# Mutating a helical minibinder against an N-acetyltransferase

A histidine, whose ring can both pack against other side chains and form hydrogen bonds, sits between a glutamate and a serine in a short loop joining two strands. That loop belongs to the target, an N-acetyltransferase, and the design tested against it is a three-helix minibinder of 74 residues. Every structure and binding change described here is a computer prediction, not an experimental observation.

Target sequence: MRFEPFVLDGEHQRVPVSIEPMTQEDAESTDSPPTWQTSWTSEYLADDRFEKYAAKAGNELIALGAYEILEHSLVVHIAYMEAQPGSNPTMDGGRPKYAGIGRLMIAYGIKLSIDNGFAGDVVLEAKTGELARHYERDFGAVRLPMFASSAPRYLIADEAAKRIFFTYLA

Starting binder: MSEEKLREIRRLLIAALFYADIYERRKGGSGSSSRFSEKLAFLAEIFRIAKRSDDEEVVEAALKILKEYFERMQ

Structure prediction before any mutation:
Amino acid sequence: MRFEPFVLDGEHQRVPVSIEPMTQEDAESTDSPPTWQTSWTSEYLADDRFEKYAAKAGNELIALGAYEILEHSLVVHIAYMEAQPGSNPTMDGGRPKYAGIGRLMIAYGIKLSIDNGFAGDVVLEAKTGELARHYERDFGAVRLPMFASSAPRYLIADEAAKRIFFTYLA
Amino acid sequence: MSEEKLREIRRLLIAALFYADIYERRKGGSGSSSRFSEKLAFLAEIFRIAKRSDDEEVVEAALKILKEYFERMQ
Repeated sequence: MRFEPFVLDGEHQRVPVSIEPMTQEDAESTDSPPTWQTSWTSEYLADDRFEKYAAKAGNELIALGAYEILEHSLVVHIAYMEAQPGSNPTMDGGRPKYAGIGRLMIAYGIKLSIDNGFAGDVVLEAKTGELARHYERDFGAVRLPMFASSAPRYLIADEAAKRIFFTYLA
Repeated sequence: MSEEKLREIRRLLIAALFYADIYERRKGGSGSSSRFSEKLAFLAEIFRIAKRSDDEEVVEAALKILKEYFERMQ
């Protein structure tokens, strides 16, 4: 069995996706129309602590993710992830071009966790209550205790992580 | 110790270590470790042993240590 990424098109058909290290060209494209919500050329995202990846359907950049490998915590932190504007569910103007981008980028974080020996444990933030309920309901995320953060953090682990990862095993 | 209680303790430890790890990375600079960092590196090593062991006695002993340290951090 191997990890085979995909998303769904408007006809609910699987579209193969490649996930590779983000290039400078990938990052720069986020600053050109249609402009992404985050500038992936920013100094914050240039920080070496982030391992950054681009998801592509053919030659089309459909998502970017920034991950931190936290060796003391034994988790992967999904620090930033963003779908292309045409597939971002928070954008007005009709149905997204591709569905399942969020699940895919979480699954890649789980893959990084497995590859580093962290058993698929990942941590991420939810910017909104709606996103938090989505993570809990649809990805089996559990809220972590807070020590001094304005944003709640969620753990995906164990059977929840397995179910998400198994979506992409062939 | 029940599996549910064990998972609860592991979540609490993950939260504490995540918080310290993120803050340490973002305060960054010279790379010198604080006393706080040194305690968390020690706890992380105990957690690493517990997370990878299939010996219940080792896991219980490690988690008792982690719980005691974590309670003192509150």

Each candidate is made from the best design so far, called the template, and compared with it. The first template is the starting binder, which has no reliable placement on the target.

## Candidate 1: alanine 15 to asparagine

Changing alanine 15 to asparagine in the binder's first helix is predicted to be harmful. A methyl group becomes a larger, polar amide, but neither version docks convincingly, so no contact explains the loss.

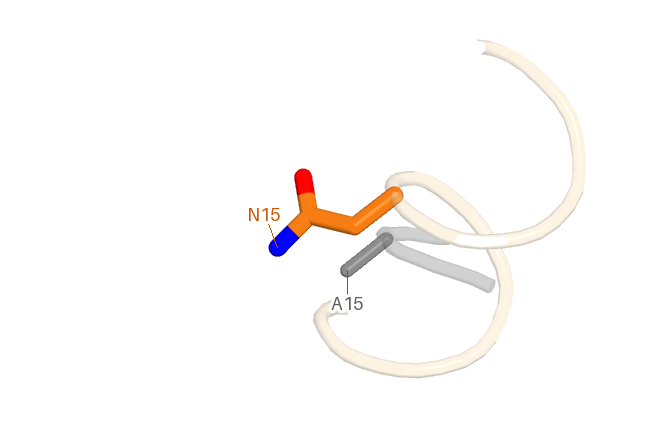
Alanine 15 to asparagine, with the old binder overlaid on the new pose, the old side chain gray and the new one orange; target residues, blue in close-ups, are too distant to appear here. These views use one predicted model apiece and draw its polar contacts as dashes; the text counts only contacts that most of the models share.

## Candidate 2: arginine 11 to valine, alanine 15 to threonine, phenylalanine 18 to arginine, isoleucine 22 to lysine

This candidate is predicted to bind more weakly. The first helix gains two beta-branched residues, which generally suit helices poorly, and trades two hydrophobic side chains for positive ones. Without a trustworthy pose, the cause stays open.

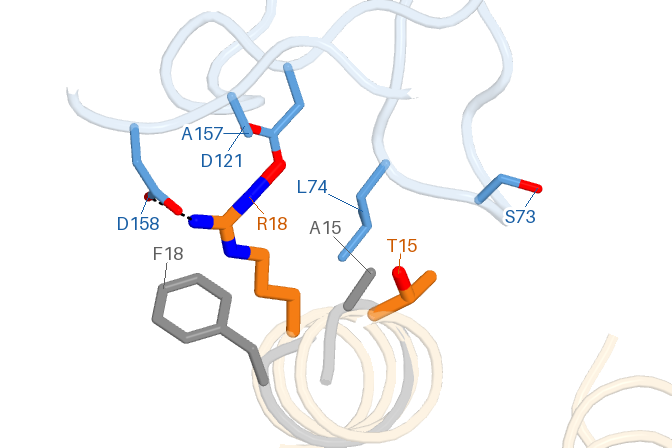
Phenylalanine 18 to arginine and alanine 15 to threonine, with the old binder overlaid on the new pose, near target Ser73, Leu74, Asp121 and Asp158.

## Candidate 3: isoleucine 14 to phenylalanine, leucine 17 to phenylalanine, tyrosine 23 to arginine, arginine 25 to proline

Together, these first-helix mutations are predicted to be harmful. Proline tends to break helices and is a plausible suspect, but the placement remains uncertain and no mutation is isolated.

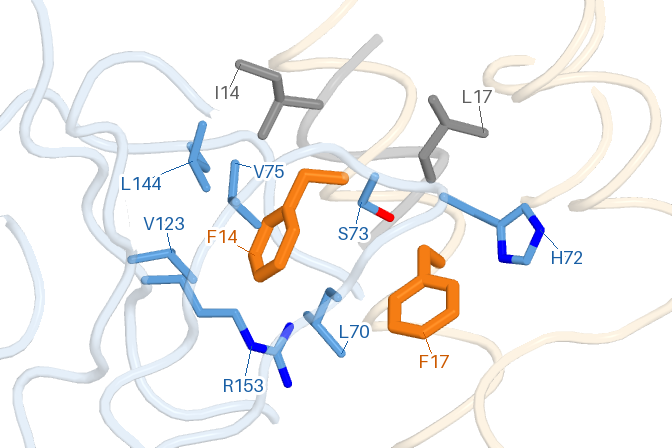
Isoleucine 14 and leucine 17 to phenylalanine, with target Leu70, His72, Ser73, Val123 and Leu144.

## Candidate 4: aspartate 21 to leucine, arginine 25 to methionine, alanine 41 to arginine, arginine 52 to asparagine

Weaker binding is predicted for this set. Two charged residues in the first helix become hydrophobic, while the second helix gains one arginine and loses another. There is no dependable interface to interpret.

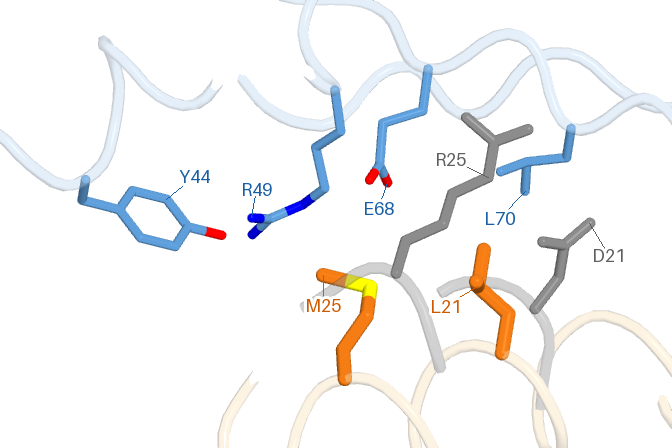
Arginine 25 to methionine and aspartate 21 to leucine, with the old binder overlaid on the new pose, near target Tyr44, Arg49, Glu68 and Leu70.

## Candidate 5: alanine 16 to valine, tyrosine 19 to leucine, aspartate 21 to tyrosine, arginine 48 to tryptophan

The combination is predicted to be harmless, with no real gain, and the template stays. Making the first two helices more hydrophobic in this way does not settle the binder into a pose.

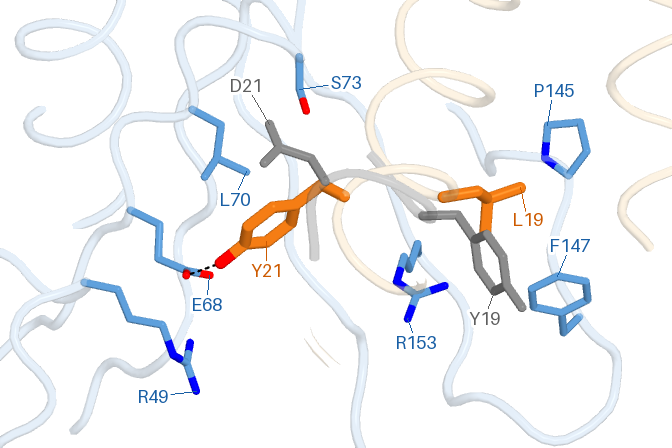
Aspartate 21 to tyrosine and tyrosine 19 to leucine, with target Leu70, Ser73, Phe147 and Arg153.

## Candidate 6: alanine 15 to phenylalanine, tyrosine 19 to phenylalanine, arginine 48 to methionine, phenylalanine 70 to valine

These mutations, spread over all three helices, are predicted to be harmful. The binder gains a ring at position 15 and loses one at 70, but the docking is too uncertain to show whether either matters.

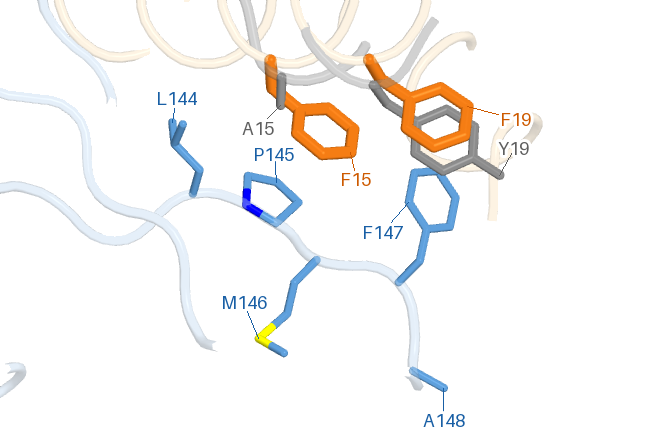
Alanine 15 and tyrosine 19 to phenylalanine, with the target stretch from Leu144 to Ala148.

## Candidate 7: alanine 15 to valine

With alanine 15 to valine alone, the design is predicted to bind more weakly. Again there are no reliable contacts. Since polar asparagine and nonpolar valine both lose, alanine's small size or its preference for helices may be what counts.

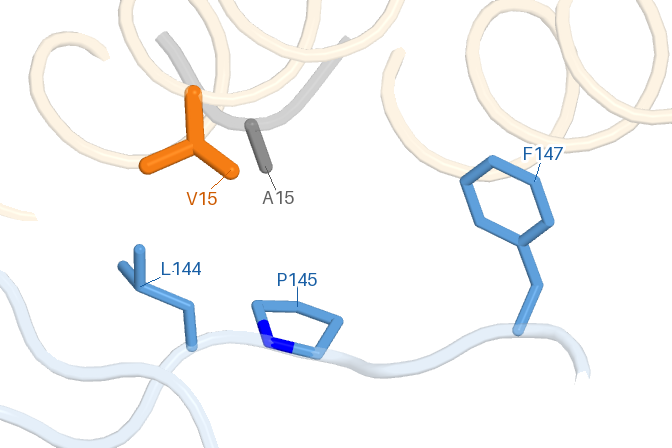
Alanine 15 to valine, with target Leu144, Pro145 and Phe147.

## Candidate 8: aspartate 21 to glutamate

Changing aspartate 21 to glutamate in the first helix is predicted to be very helpful, and this becomes the template. The binder now has a well-defined pose. Its Glu21 lies against target Leu70 and His72, hydrogen-bonds to the backbone of Glu71, His72 and Ser73, and also bonds to the His72 and Ser73 side chains.

The charge is unchanged, so the likely explanation is reach. One extra methylene group seems to let the carboxylate meet several hydrogen-bond donors in the loop at once.

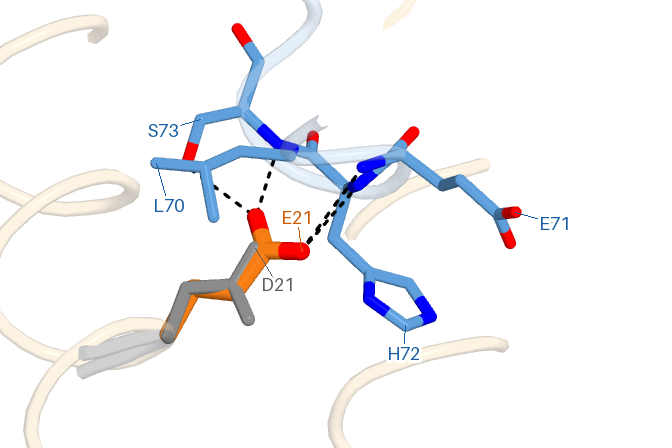
Aspartate 21 to glutamate, with target Leu70, Glu71, His72 and Ser73.

## Candidate 9: leucine 17 to histidine

Leucine 17 to histidine is predicted to be very harmful. In the template, Leu17 sits one helical turn from Glu21, resting against target Ser73 and making a backbone hydrogen bond with it. With histidine, the defined pose disappears. A more polar side chain may be a poor fit beside the anchoring hydrogen bonds.

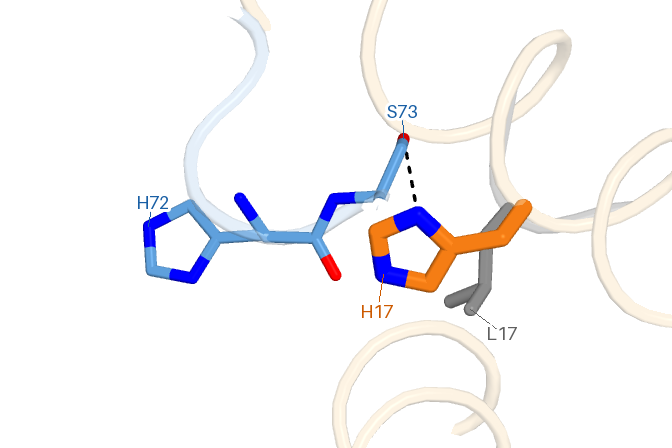
Leucine 17 to histidine, with target His72 and Ser73.

## Candidate 10: arginine 11 to glutamine, leucine 12 to tyrosine, alanine 15 to leucine, leucine 40 to glutamate

This candidate is predicted to bind far more weakly. In the template, Arg11 touches target Val142, Leu12 touches Pro145, and second-helix Leu40 just grazes His72. Binder Ala15 nestles against target Leu144, Pro145 and Phe147.

The mutant has no reliable placement. Crowding by leucine at 15 would fit the earlier losses there, though the other mutations could contribute.

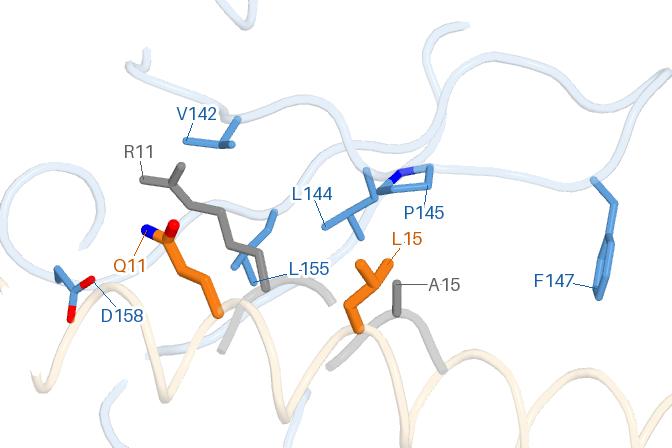
Alanine 15 to leucine and arginine 11 to glutamine, with target Val142, Leu144, Pro145, Phe147 and Leu155.

## Candidate 11: leucine 12 to tyrosine, leucine 17 to phenylalanine, tyrosine 19 to serine, phenylalanine 47 to arginine

This candidate is predicted to bind far more tightly, and all four mutations join Glu21 in the template.

Binder Tyr12 meets target Phe147, where leucine met Pro145. Phe17 keeps leucine's contacts with target Ser73 and adds packing against His72. Ser19 still touches target Phe147, and its small hydroxyl side chain gains a hydrogen bond to Arg153. In the second helix, Phe47 had no consistent target contact, whereas Arg47 lies against Leu74 and hydrogen-bonds to the backbone of His72 and Ser73, a natural role for a long donor side chain.

Elsewhere, binder Arg48 gains a salt bridge with target Glu71. The binder loses hydrogen bonds from Glu21 to the His72 side chain and from Lys51 to the Leu74 backbone, along with Phe70's packing against Phe147.

A broader hold on the histidine loop may explain the gain, but no single mutation can take the credit. Tyr12 and Phe17 both appear in earlier losing sets, so a group's failure need not condemn each member.

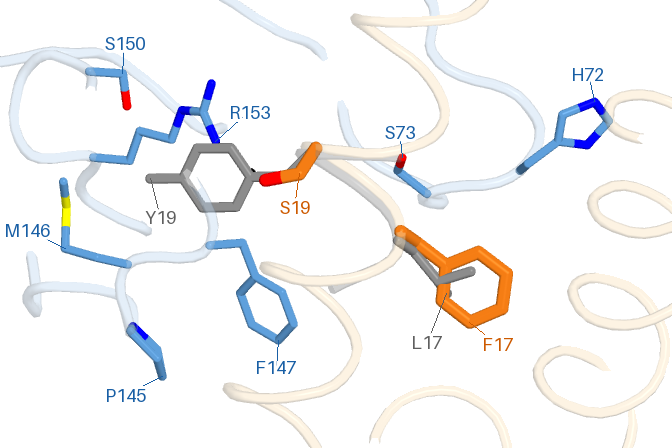
Leucine 17 to phenylalanine and tyrosine 19 to serine, with target His72, Ser73, Phe147 and Arg153.

## Candidate 12: isoleucine 14 to arginine, glutamate 21 to asparagine, isoleucine 22 to histidine, leucine 40 to tyrosine

Much weaker binding is predicted here, and the pose becomes unreliable. In the template, Ile14, Ile22 and Leu40 pack against target Leu155, Leu70 and His72, respectively, while Glu21 grips the loop. Asparagine is shorter than glutamate and uncharged, so losing that grip is a likely cause. Polar replacements for the two isoleucines may also suit the target's leucines poorly.

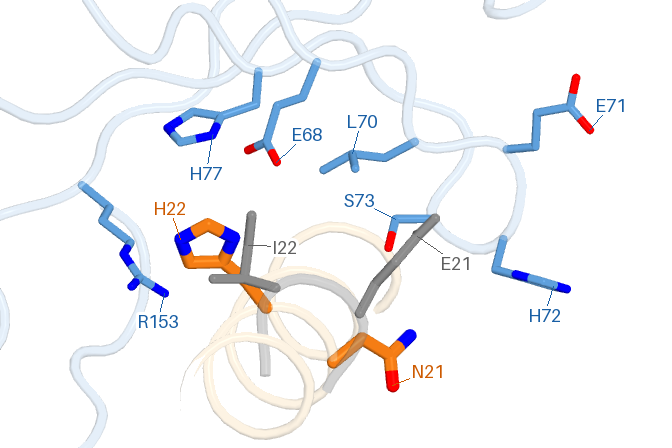
Glutamate 21 to asparagine and isoleucine 22 to histidine, with target Leu70, Glu71, His72, Ser73 and His77.

## Candidate 13: methionine 73 to asparagine

In the binder's third helix, methionine 73 to asparagine is predicted to be harmless but is not carried forward. Neither residue holds a lasting target contact in this comparison, which fits the lack of change.

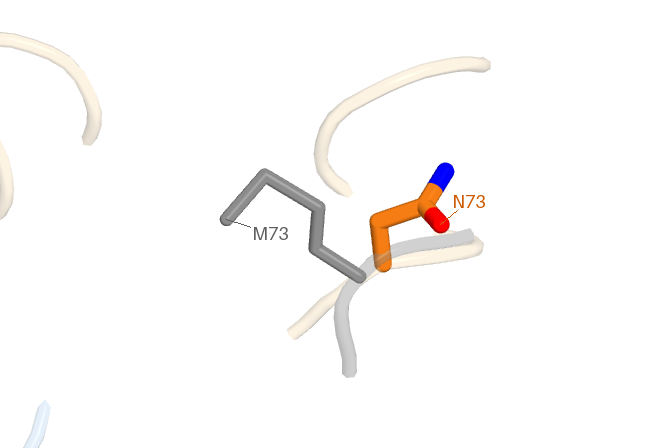
Methionine 73 to asparagine, with no target residue near enough to show.

## Candidate 14: arginine 11 to tyrosine

Arginine 11 to tyrosine in the first helix is predicted to be helpful and enters the template. Arginine touches only target Val142, while tyrosine covers Val142, Leu144 and Leu155. An aromatic ring probably suits this hydrophobic patch better than a flexible, charged chain.

Nearby shifts may contribute too. Binder Arg10 gains salt bridges with target Asp121 and Asp158, binder Tyr12 moves from Phe147 to Pro145, and binder Ala15 and Ala16 lose contact with Phe147.

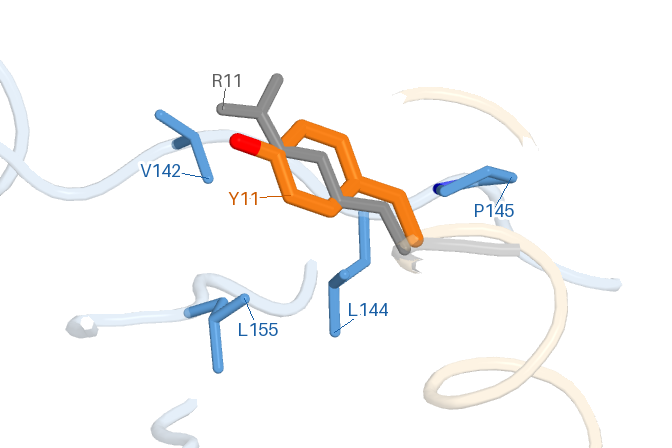
Arginine 11 to tyrosine, with target Val142, Leu144, Pro145 and Leu155.

## Candidate 15: glutamine 74 to methionine

Predicted binding is about the same with glutamine 74 to methionine, so the template keeps glutamine. At the binder's C-terminus, a hydrogen bond to the backbone of target Ala148 gives way to packing against Phe147, apparently an even trade.

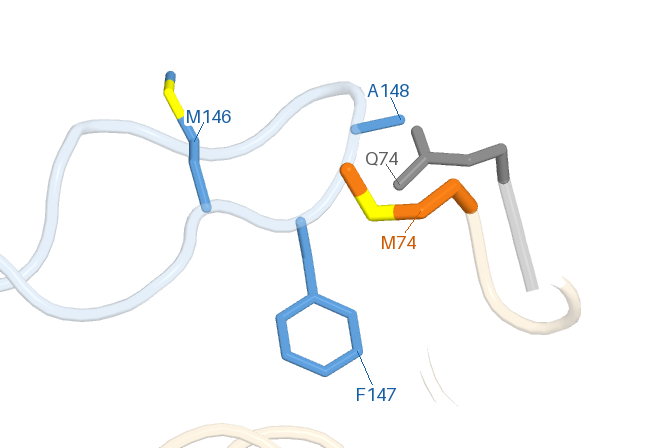
Glutamine 74 to methionine, with target Met146, Phe147 and Ala148.

## What the predictions favor for this target

The best design is candidate 14, predicted to bind far more tightly than the start. Its new residues are Tyr11, Tyr12, Phe17, Ser19, Glu21 and Arg47.

Final binder: MSEEKLREIRYYLIAAFFSAEIYERRKGGSGSSSRFSEKLAFLAEIRRIAKRSDDEEVVEAALKILKEYFERMQ

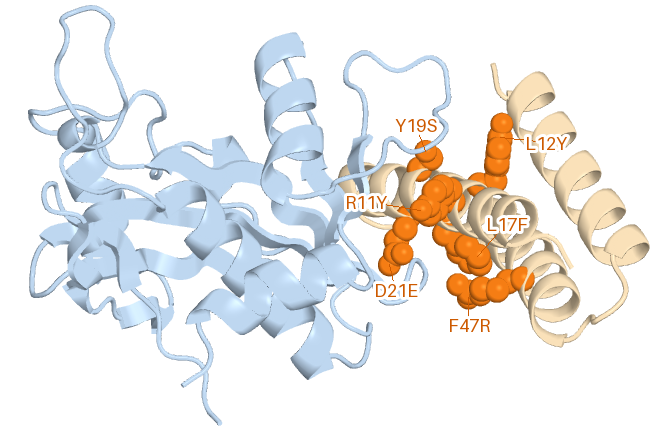
The whole final complex, with the target pale blue, the binder pale orange and side chains that differ from the start as orange spheres.

Above all, the predictions favor a glutamate at binder position 21, long enough to hydrogen-bond into the target's Glu71 to Ser73 loop. Hydrophobic binder residues Phe17, Phe36 and Leu40 pack around target His72, while binder Arg47 bonds to its backbone.

They also favor an aromatic ring at position 11, over target Val142, Leu144 and Leu155, with binder Ile14 alongside. Binder Tyr12 and the small Ala15 meet target Pro145, and the polar Ser19 reaches target Arg153.

Other modelled contacts are not tested individually. Binder Phe18 and Ile22 cover target Leu70 and His77, and binder Tyr69 and Phe70 lie against target Phe147. Salt bridges link binder Arg10 to target Asp121 and Asp158, and binder Arg25 to target Glu68.

The predictions argue against shortening Glu21, putting histidine at 17 or enlarging Ala15. Charged or polar residues at 14, 18 and 22 also look unfavorable, although that evidence comes only from combined mutations.